Substitutions in a minibinder against YhbS

The target is the putative N-acetyltransferase YhbS from Alphaproteobacteria.

Target sequence: MHDISISSATNDDASSLAAIRVVAMRPSLEAVGRFDPDRARKRFLETYDPRDTQIVRDGEDLVGFYVVRIRPDHLYLDHVYIHPTHQGRGLGRNIVWSVQDQAREMALPLRLLALRGSPANDFYLSCGFVLEKSDDLDNYYTWQP

Starting minibinder sequence: NPTKKEQKAKKEKEFAENEKEAMKLLSKDYKEIYMKGKGGTKKEMLEALRKLAKMNPEARILALKMHRILKQM

Here is the predicted structure of the unmutated complex.
């Protein structure tokens, strides 16, 4: 990871990021019988705000993106995507640490959802998140600064 | 692709828009806290924005957005 850059997304990135997210979520959602690509695309686009979205590149290649939303009483990490060729090299943990630093600077907890049964649950537990509650689809996590 | 100058100008515009809205919501005492920090270093300005966000619920989200933008510049 020698030429990693992070920059804000633009309105023009909306369609490509939506497509990436739908493809990335397909295996997890199919496993629980909830994969609907049109709905998944629509849900991503309905909340898309490039000012909340950071794109991670290695040179010109998109290797990840993540979304941090400001809410009145917490920061919310809505999405994290890392291209498979860059997984297992600490990029995801570095992203989470960076967002945890933002939360610490703002004196706000950091919250996220992980799909029940996915490997993301163990990853976020390892980052110090605490399970708050669950519903039919998701586990709800909070990290306190 | 926008230049560094264009990206900075866009963030400065976004900051000013949030500042204008925040000033409509602040009482005199909170405006004074903000203006004192604005007249100082970047670190002092960030601290003023954190105080505003903590103590003024009406302007909290605007202050947090301004803090994030300033960190990005």
């Amino acid at each position: 990871m020698h030429d990693i850059s992070i920059s804000s997304a633009t309105n023009d990135d909306a369609s490509s990021l939506a497509a990436i997210r739908v493809v990335a979520m397909r295996p997890s959602l199919e496993a629980v019988g909830r994969f609907d690509p049109d709905r998944a695309r629509k849900r991503f686009l309905e909340t898309y705000d490039p000012r909340d979205t950071q794109i991670v590149r290695d040179g010109e290649d998109l290797v990840g993106f993540y979304v941090v939303r400001i809410r009145p009483d917490h920061l919310y990490l809505d999405h994290v995507y890392i291209h498979p060729t860059h997984q297992g090299r600490g990029l995801g943990r570095n992203i989470v640490w960076s967002v945890q630093d933002q939360a610490r600077e703002m004196a706000l907890p950091l919250r996220l959802l992980a799909l029940r049964g996915s490997p993301a649950n163990d990853f976020y537990l390892s980052c110090g998140f605490v399970l708050e509650k669950s519903d039919d689809l998701d586990n709800y996590y909070t990290w306190q600064p | 692709n926008p230049t560094k100058k264009e990206q900075k100008a866009k963030k400065e515009k976004e900051f000013a828009e949030n500042e204008k809205e925040a000033m409509k919501l602040l009482s005199k005492d909170y405006k004074e806290i903000y203006m004192k920090g604005k007249g100082g270093t970047k670190k002092e300005m960030l601290e003023a924005l954190r105080k505003l966000a903590k103590m003024n619920p009406e302007a909290r989200i605007l202050a947090l957005k301004m803090h994030r933008i300033l960190k990005q510049m």

All structures and binding effects here are computed rather than measured, and may be mistaken.

The first variant makes three substitutions in binder helix 4: R60D, I61V and R68K. Arg60 and Ile61 rest against target Pro72, while Arg68 forms a salt bridge with target Asp52, hydrogen-bonds to the Val68 backbone and lies against Ile70. Against the starting design, the variant loses heavily on predicted affinity, and it cannot be placed reliably on the target. Lysine may be unable to reproduce arginine's network, but the three effects cannot be separated.

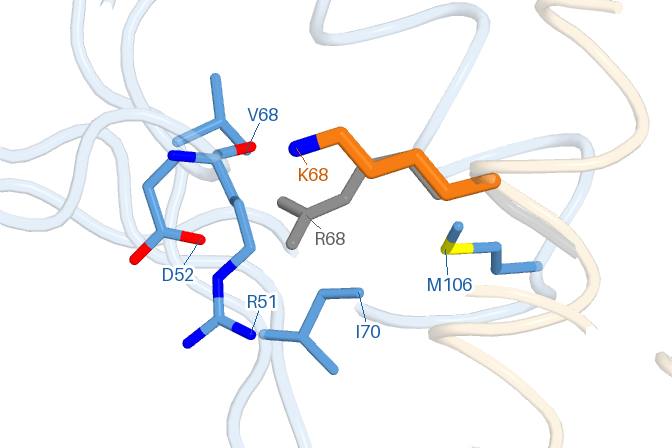
R68K overlaid on the earlier pose, with the old side chain gray, the new one orange, and target residues including Asp52, Val68 and Ile70 blue. Each close-up shows one of several predicted models, with close polar atoms joined by dashes; some don't hold up in repeat predictions, and the text doesn't count them.

K71Y replaces a helix 4 lysine that forms a salt bridge with target Glu105. Modelled binding rises sharply. Tyr71 lies against target Gln102 and Glu105, binder Arg50 gains a hydrogen bond to the Glu105 backbone, and binder Arg68 now reaches Gln102. A broad ring probably suits this helical surface better than a flexible charge does. This variant becomes the running best.

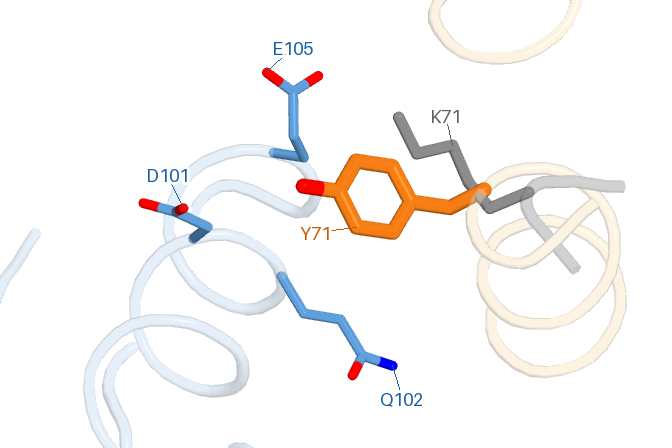
K71Y beside target Asp101, Gln102 and Glu105.

In helix 1, E14W replaces a glutamate that leans on target Arg51. Applied to the running best, it is predicted to disfavor binding strongly. No dependable complex emerges, so there are no contacts to explain why tryptophan fares badly in this background.

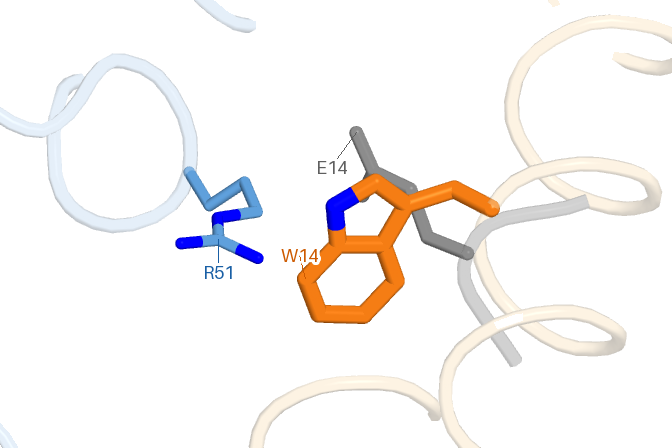
E14W overlaid on the earlier pose, beside target Arg51.

R60P, R68M and Q72A all fall in helix 4. Arg60 touches target Pro72, Arg68 engages target Asp52, Val68, Ile70 and Gln102, and Gln72 grazes target Gln54. Predicted binding goes down steeply, leaving the binder's position uncertain. Proline may disturb the helix, and methionine cannot form a salt bridge, though neither is tested alone.

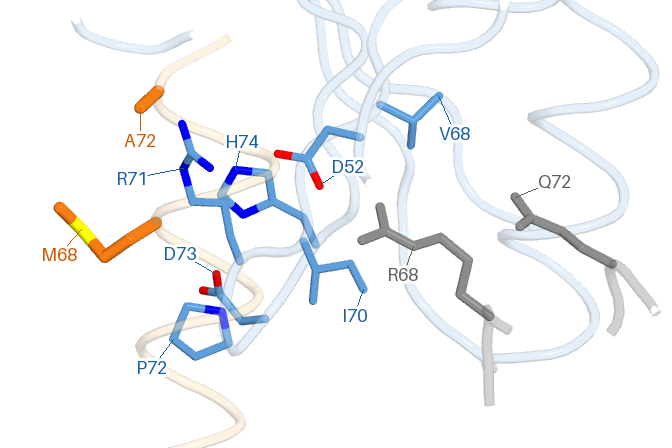
R68M and Q72A overlaid on the earlier pose, near target Asp52, Val68, Ile70 and Pro72.

I61V on its own shortens a helix 4 isoleucine that contacts target Arg71 and Pro72. In the prediction, this looks like a step backward. Val61 keeps only Pro72, and binder Asn1 loses a hydrogen bond to target Glu60. The shorter reach plausibly costs some packing in this setting.

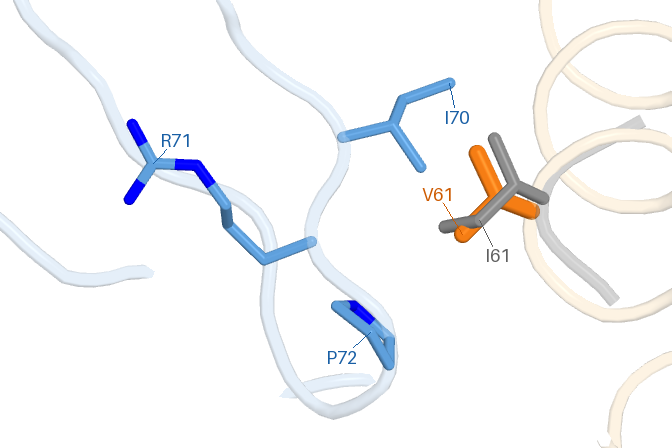
I61V beside target Ile70, Arg71 and Pro72.

H67Y changes a helix 4 histidine lying against target Glu105 and Met106. One would expect this variant to bind more weakly than the running best. Tyr67 keeps both contacts and adds a hydrogen bond to Glu105, and binder Ile61 picks up target Ile70, but binder Arg50 comes off Met106. The larger ring may displace its neighbor, at a cost the new contacts do not repay.

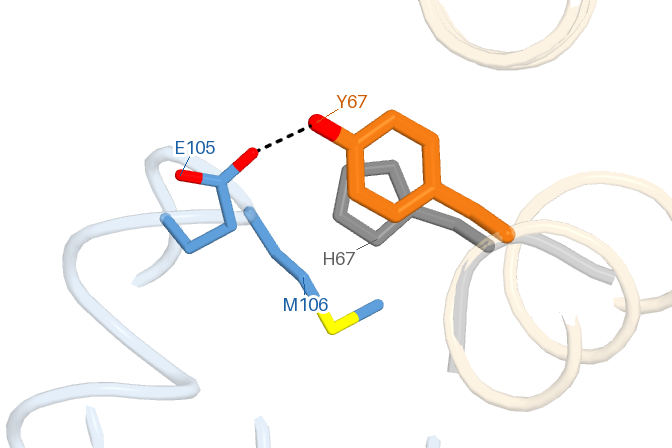
H67Y beside target Glu105 and Met106.

K10T, R50L and K65L fall in helices 1, 3 and 4. Lys10 brushes target Ala9 and Thr10, Arg50 meets the target's Glu105 backbone and Met106, and Lys65 rests on target Ile70. Against the running best, the variant loses badly on computed affinity and finds no well-defined placement. Leucine cannot supply the hydrogen bond of binder Arg50, which is one possible cause among several.

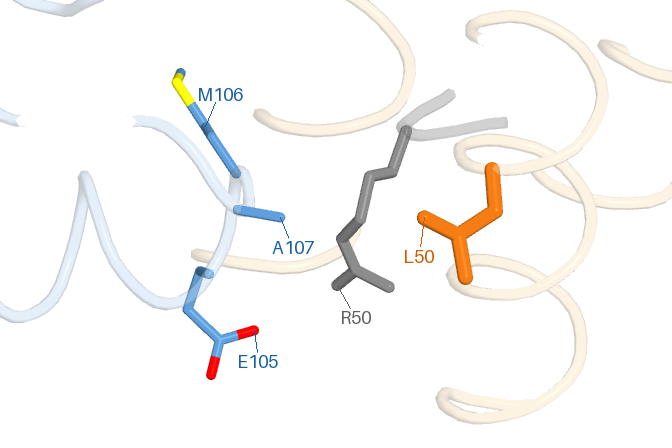
R50L overlaid on the earlier pose, near target Glu105, Met106 and Ala107.

K10Y puts a ring in place of the helix 1 lysine that skims target Ala9 and Thr10. Modelled binding holds about steady. Tyr10 only grazes Thr10, so one marginal contact seems to replace another. The running best still carries K71Y alone.

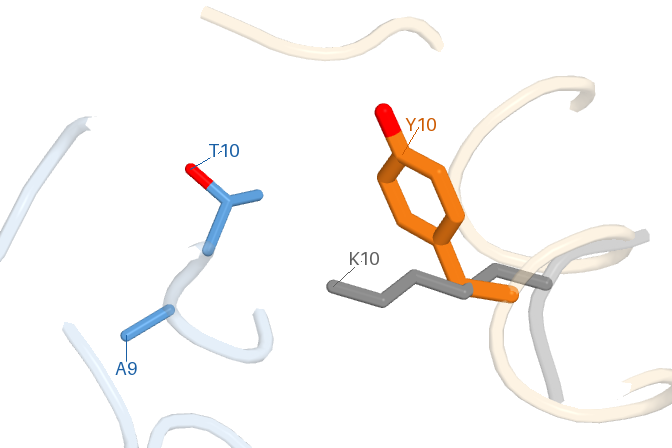
K10Y beside target Ala9 and Thr10.

The next variant combines E14V in helix 1 with I61V and L64F in helix 4. Glu14 touches target Arg51, Ile61 meets target Arg71 and Pro72, and Leu64 sits among target Ile70, Met106 and Leu108. Together the substitutions strongly disfavor predicted binding, and no trustworthy pose results. Phenylalanine may crowd the hydrophobic patch, but I61V is already unfavorable in this background and E14V could also contribute.

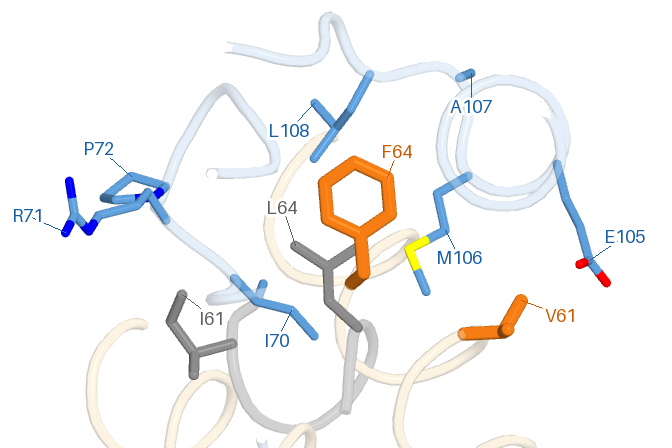
L64F and I61V near target Ile70, Pro72, Met106 and Leu108.

K10M returns to the helix 1 lysine at the edge of target Ala9 and Thr10. With this substitution, predicted binding goes up. Met10 settles against Thr10, probably because a flexible, uncharged chain can fit against the threonine methyl group without taking a charge out of water. K10M joins K71Y in the running best.

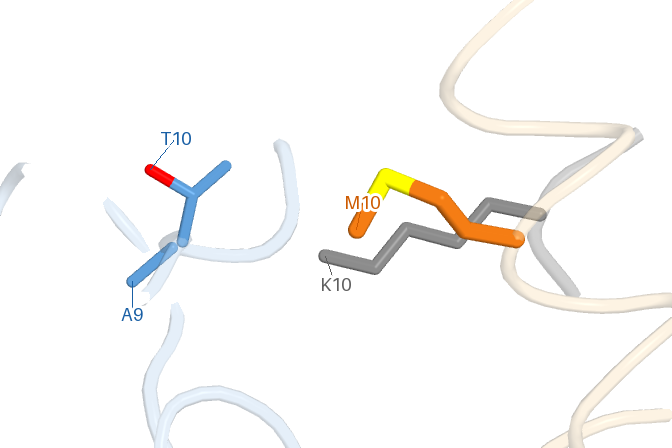
K10M beside target Ala9 and Thr10.

P2L, E14W and I61V come together next. Pro2, in the N-terminal loop, touches target Thr10, Glu14 touches target Arg51, and Ile61 at this stage contacts only target Pro72. As modelled, the variant looks like an improvement. Leu2 and Val61 keep those partners, while Trp14 spreads across target Ser8, Pro50 and Arg51, and binder Lys11 loses its hydrogen bond to Ser8.

The indole's wider packing may help. Yet E14W and I61V each lost when tried alone, so their effects apparently depend on the surrounding sequence, and no single substitution can take the credit. All three are carried forward.

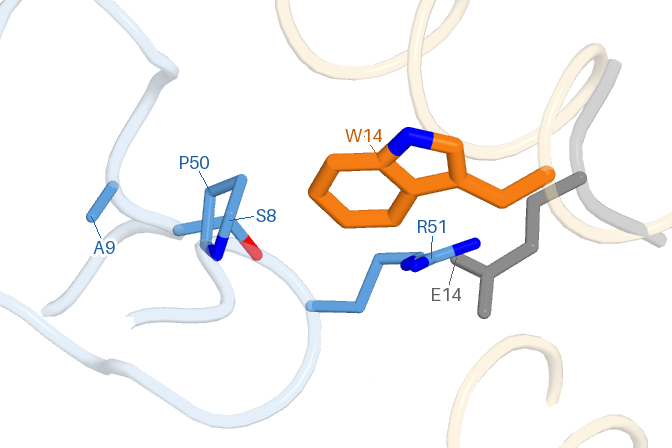
E14W beside target Ser8, Ala9, Pro50 and Arg51.

K11N shortens the helix 1 lysine that now only brushes target Ser8. One would expect this variant to bind far more weakly than the running best. Asn11 still brushes Ser8, but binder Gln7 loses target Ser7 and binder Arg50 loses its bond to the target's Glu105 backbone, while binder Arg68 gains target Met106. The local contact does not explain so large a loss, which may be indirect.

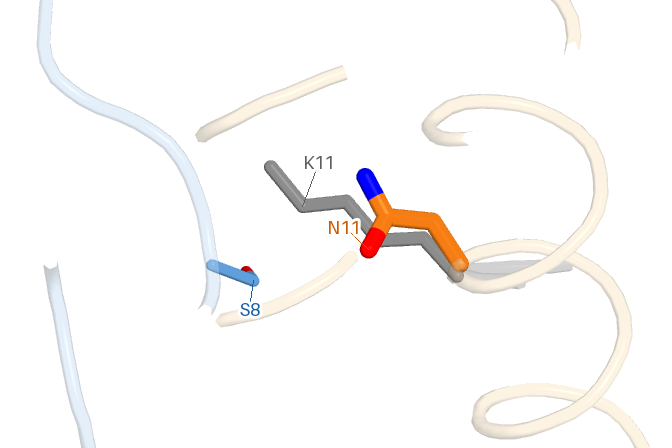
K11N beside target Ser8.

Y71K restores lysine where the helix 4 tyrosine covers target Gln102 and Glu105. Against the running best, the variant loses by a wide margin on predicted affinity. Lys71 finds no lasting partner and the binder shifts, with Gln7 losing its packing against target Ser7 and Ser8, and Arg60 leaving target Pro72. This reversal suggests that the ring helps seat the whole binder.

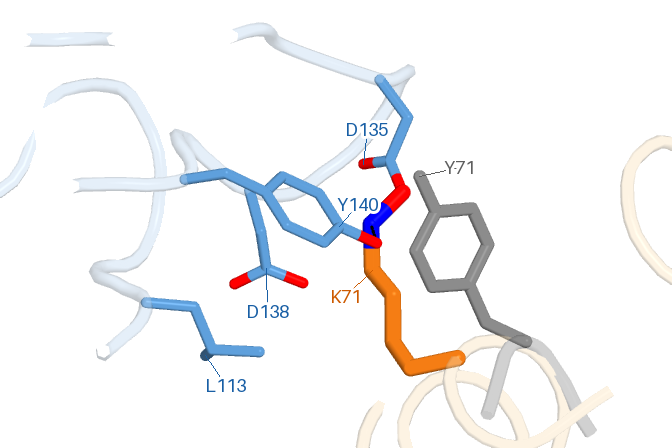
Y71K with the previous binder overlaid on the variant's pose, near target Leu113, Asp135, Asp138 and Tyr140.

Q7H, L64Y and Y71S involve helices 1 and 4. Gln7 lies along target Ser7 and Ser8 and hydrogen-bonds to the Ser8 backbone, Leu64 contacts target Ile70, Met106 and Leu108, and Tyr71 covers target Gln102 and Glu105. Modelled binding drops sharply. His7 scarcely reaches Ser8, Tyr64 retains the leucine's partners, and Ser71 makes no consistent contact. Losing the ring at position 71 probably matters, as Y71K suggests, though the other substitutions may share the cost.

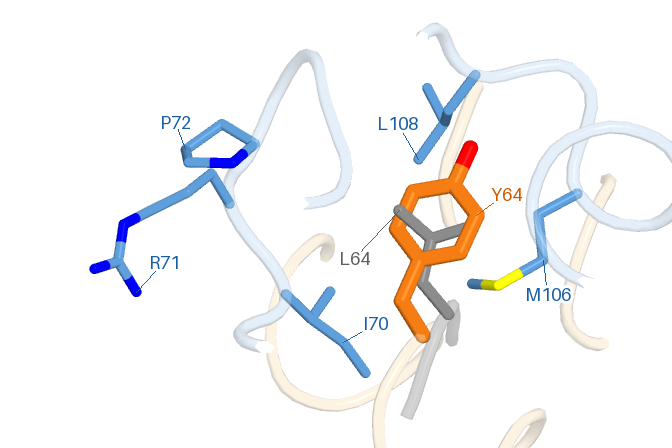
L64Y near target Ile70, Pro72, Met106 and Leu108.

Another variant combines L2H, L64E and R68K. Leu2 touches target Thr10, and Leu64 occupies the target's Ile70, Met106 and Leu108 patch. Arg68 pairs with target Asp52, rests on Ile70 and bonds to the Arg51 and Val68 backbones. Applied to the running best, the set is predicted to disfavor binding severely, with no convincing docked arrangement. A carboxylate in a hydrophobic patch and the loss of arginine's branched donor group are both plausible causes.

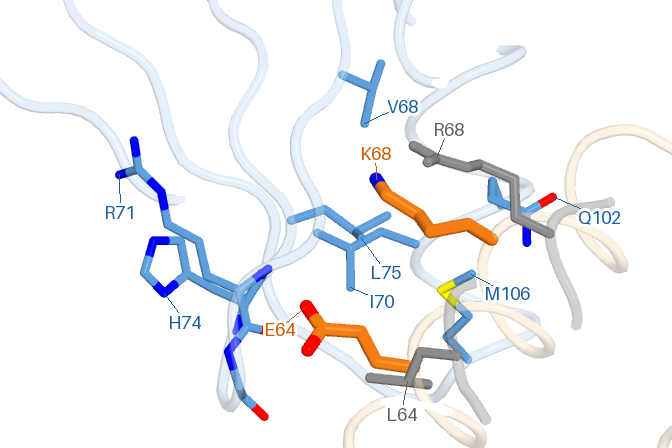
R68K and L64E overlaid on the earlier pose, near target Val68, Ile70, Gln102 and Met106.

Y30E replaces a helix 2 tyrosine that has no persistent contact with the target. Computed binding goes up. Glu30 also stays off the interface, while binder Arg60 gains a hydrogen bond to the backbone of target Pro72 and binder Arg50 loses one to the backbone of target Glu105. That exchange does not clearly explain the gain, which may reflect overall charge or helix packing. Y30E enters the running best.

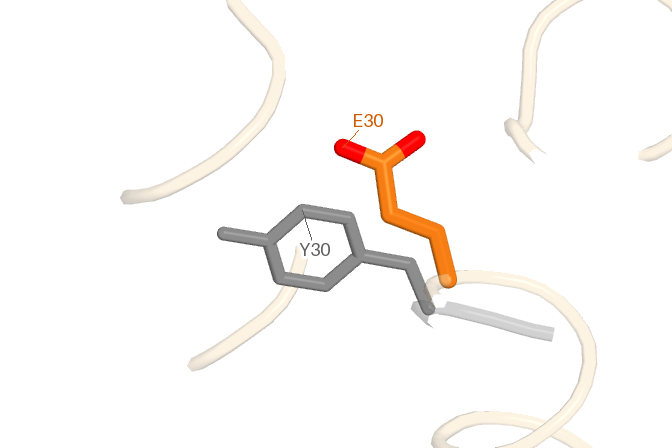
Y30E, with no target residue close enough to be drawn.

W14D, R50H and R60M alter helices 1, 3 and 4. Trp14 covers target Ser8, Pro50 and Arg51, Arg50 now forms a salt bridge with target Glu105, and Arg60 holds target Pro72 through packing and a backbone hydrogen bond. In the prediction, this looks like a large step backward, and the binding mode is unresolved. Removing the indole and both arginines probably weakens several attachment points at once.

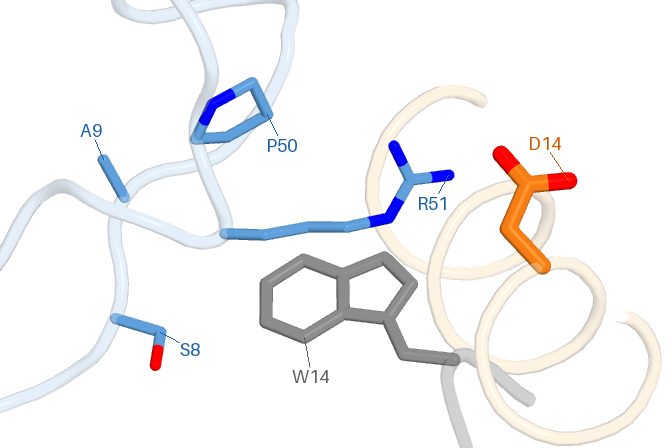
W14D overlaid on the earlier pose, beside target Ser8, Ala9, Pro50 and Arg51.

M10Y and K11Y in helix 1 are combined with R68H in helix 4. Met10 rests on target Thr10, Lys11 skims target Ser8, and Arg68 ties together target Arg51, Asp52, Val68, Ile70 and Gln102. One would expect much weaker binding than with the running best. Both tyrosines lie against Ser8, which loses its contacts with binder Gln7 and Trp14. His68 touches Ile70 and hydrogen-bonds to Gln102, but lacks the salt bridge and backbone bonds. These losses seem to outweigh the new contacts, including those of binder Arg50 with the target's Glu105 backbone and Met106.

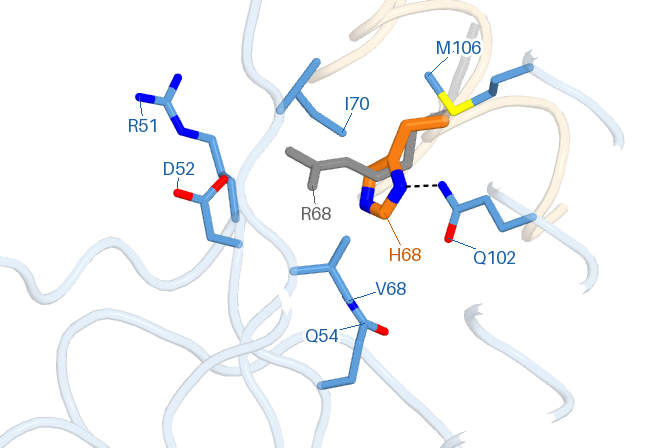
R68H near target Arg51, Asp52, Val68, Ile70 and Gln102.

M10R puts a charged side chain in place of the helix 1 methionine resting on target Thr10. Against the running best, the variant loses on predicted affinity. Arg10 keeps Thr10 and adds a hydrogen bond to the backbone of target Ala9, but packing is lost between binder Gln7 and target Ser8, and between binder Trp14 and target Pro50. The new bond may come at the expense of its neighbors' fit.

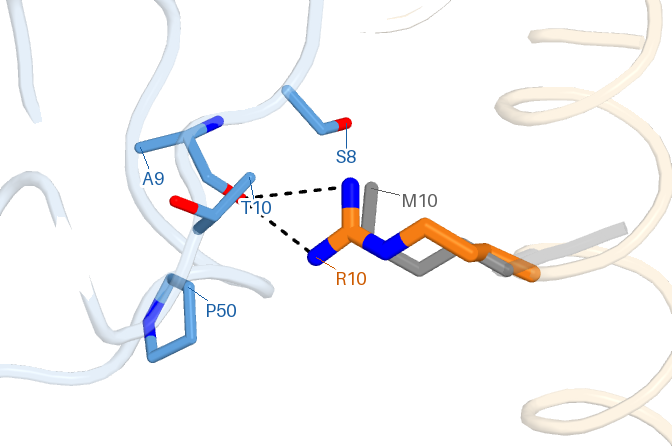
M10R beside target Ser8, Ala9, Thr10 and Pro50.

The best design overall carries P2L, K10M, E14W, Y30E, I61V and K71Y. It is predicted to bind far better than the starting design, and its interface is modelled with confidence.

Final sequence: NLTKKEQKAMKEKWFAENEKEAMKLLSKDEKEIYMKGKGGTKKEMLEALRKLAKMNPEARVLALKMHRILYQM

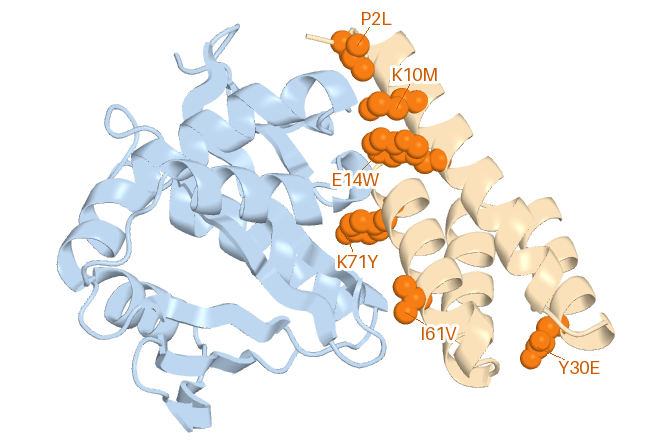
The whole final complex, with the target pale blue, the binder pale orange and the side chains that differ from the start as orange spheres.

The predictions favor a binder that lays helix 4 across target Ile70, Pro72, Glu105 and Met106. The clearest preference is for tyrosine over lysine at binder position 71, tested in both directions. Binder Leu64 supplies aliphatic packing, Arg68 reaches target Asp52 and nearby backbone, and Arg50 and Arg60 hold target Glu105 and Pro72. Every variant replacing one of these four binder residues fares far worse, although always alongside other substitutions. Histidine is preferred to tyrosine at position 67.

Along the target's Ser7 to Thr10 stretch, the predictions favor methionine at binder position 10 and lysine over asparagine at 11, with Gln7 supplying a hydrogen bond to the target backbone. Binder Leu2, Trp14 and Val61 are supported only as a set, and Glu30 helps without a steady contact. The changes to avoid, on these predictions, are removing the ring at 71, placing charge or extra bulk at 64, replacing the interface arginines, and adding a hydrogen bond at the cost of neighboring packing.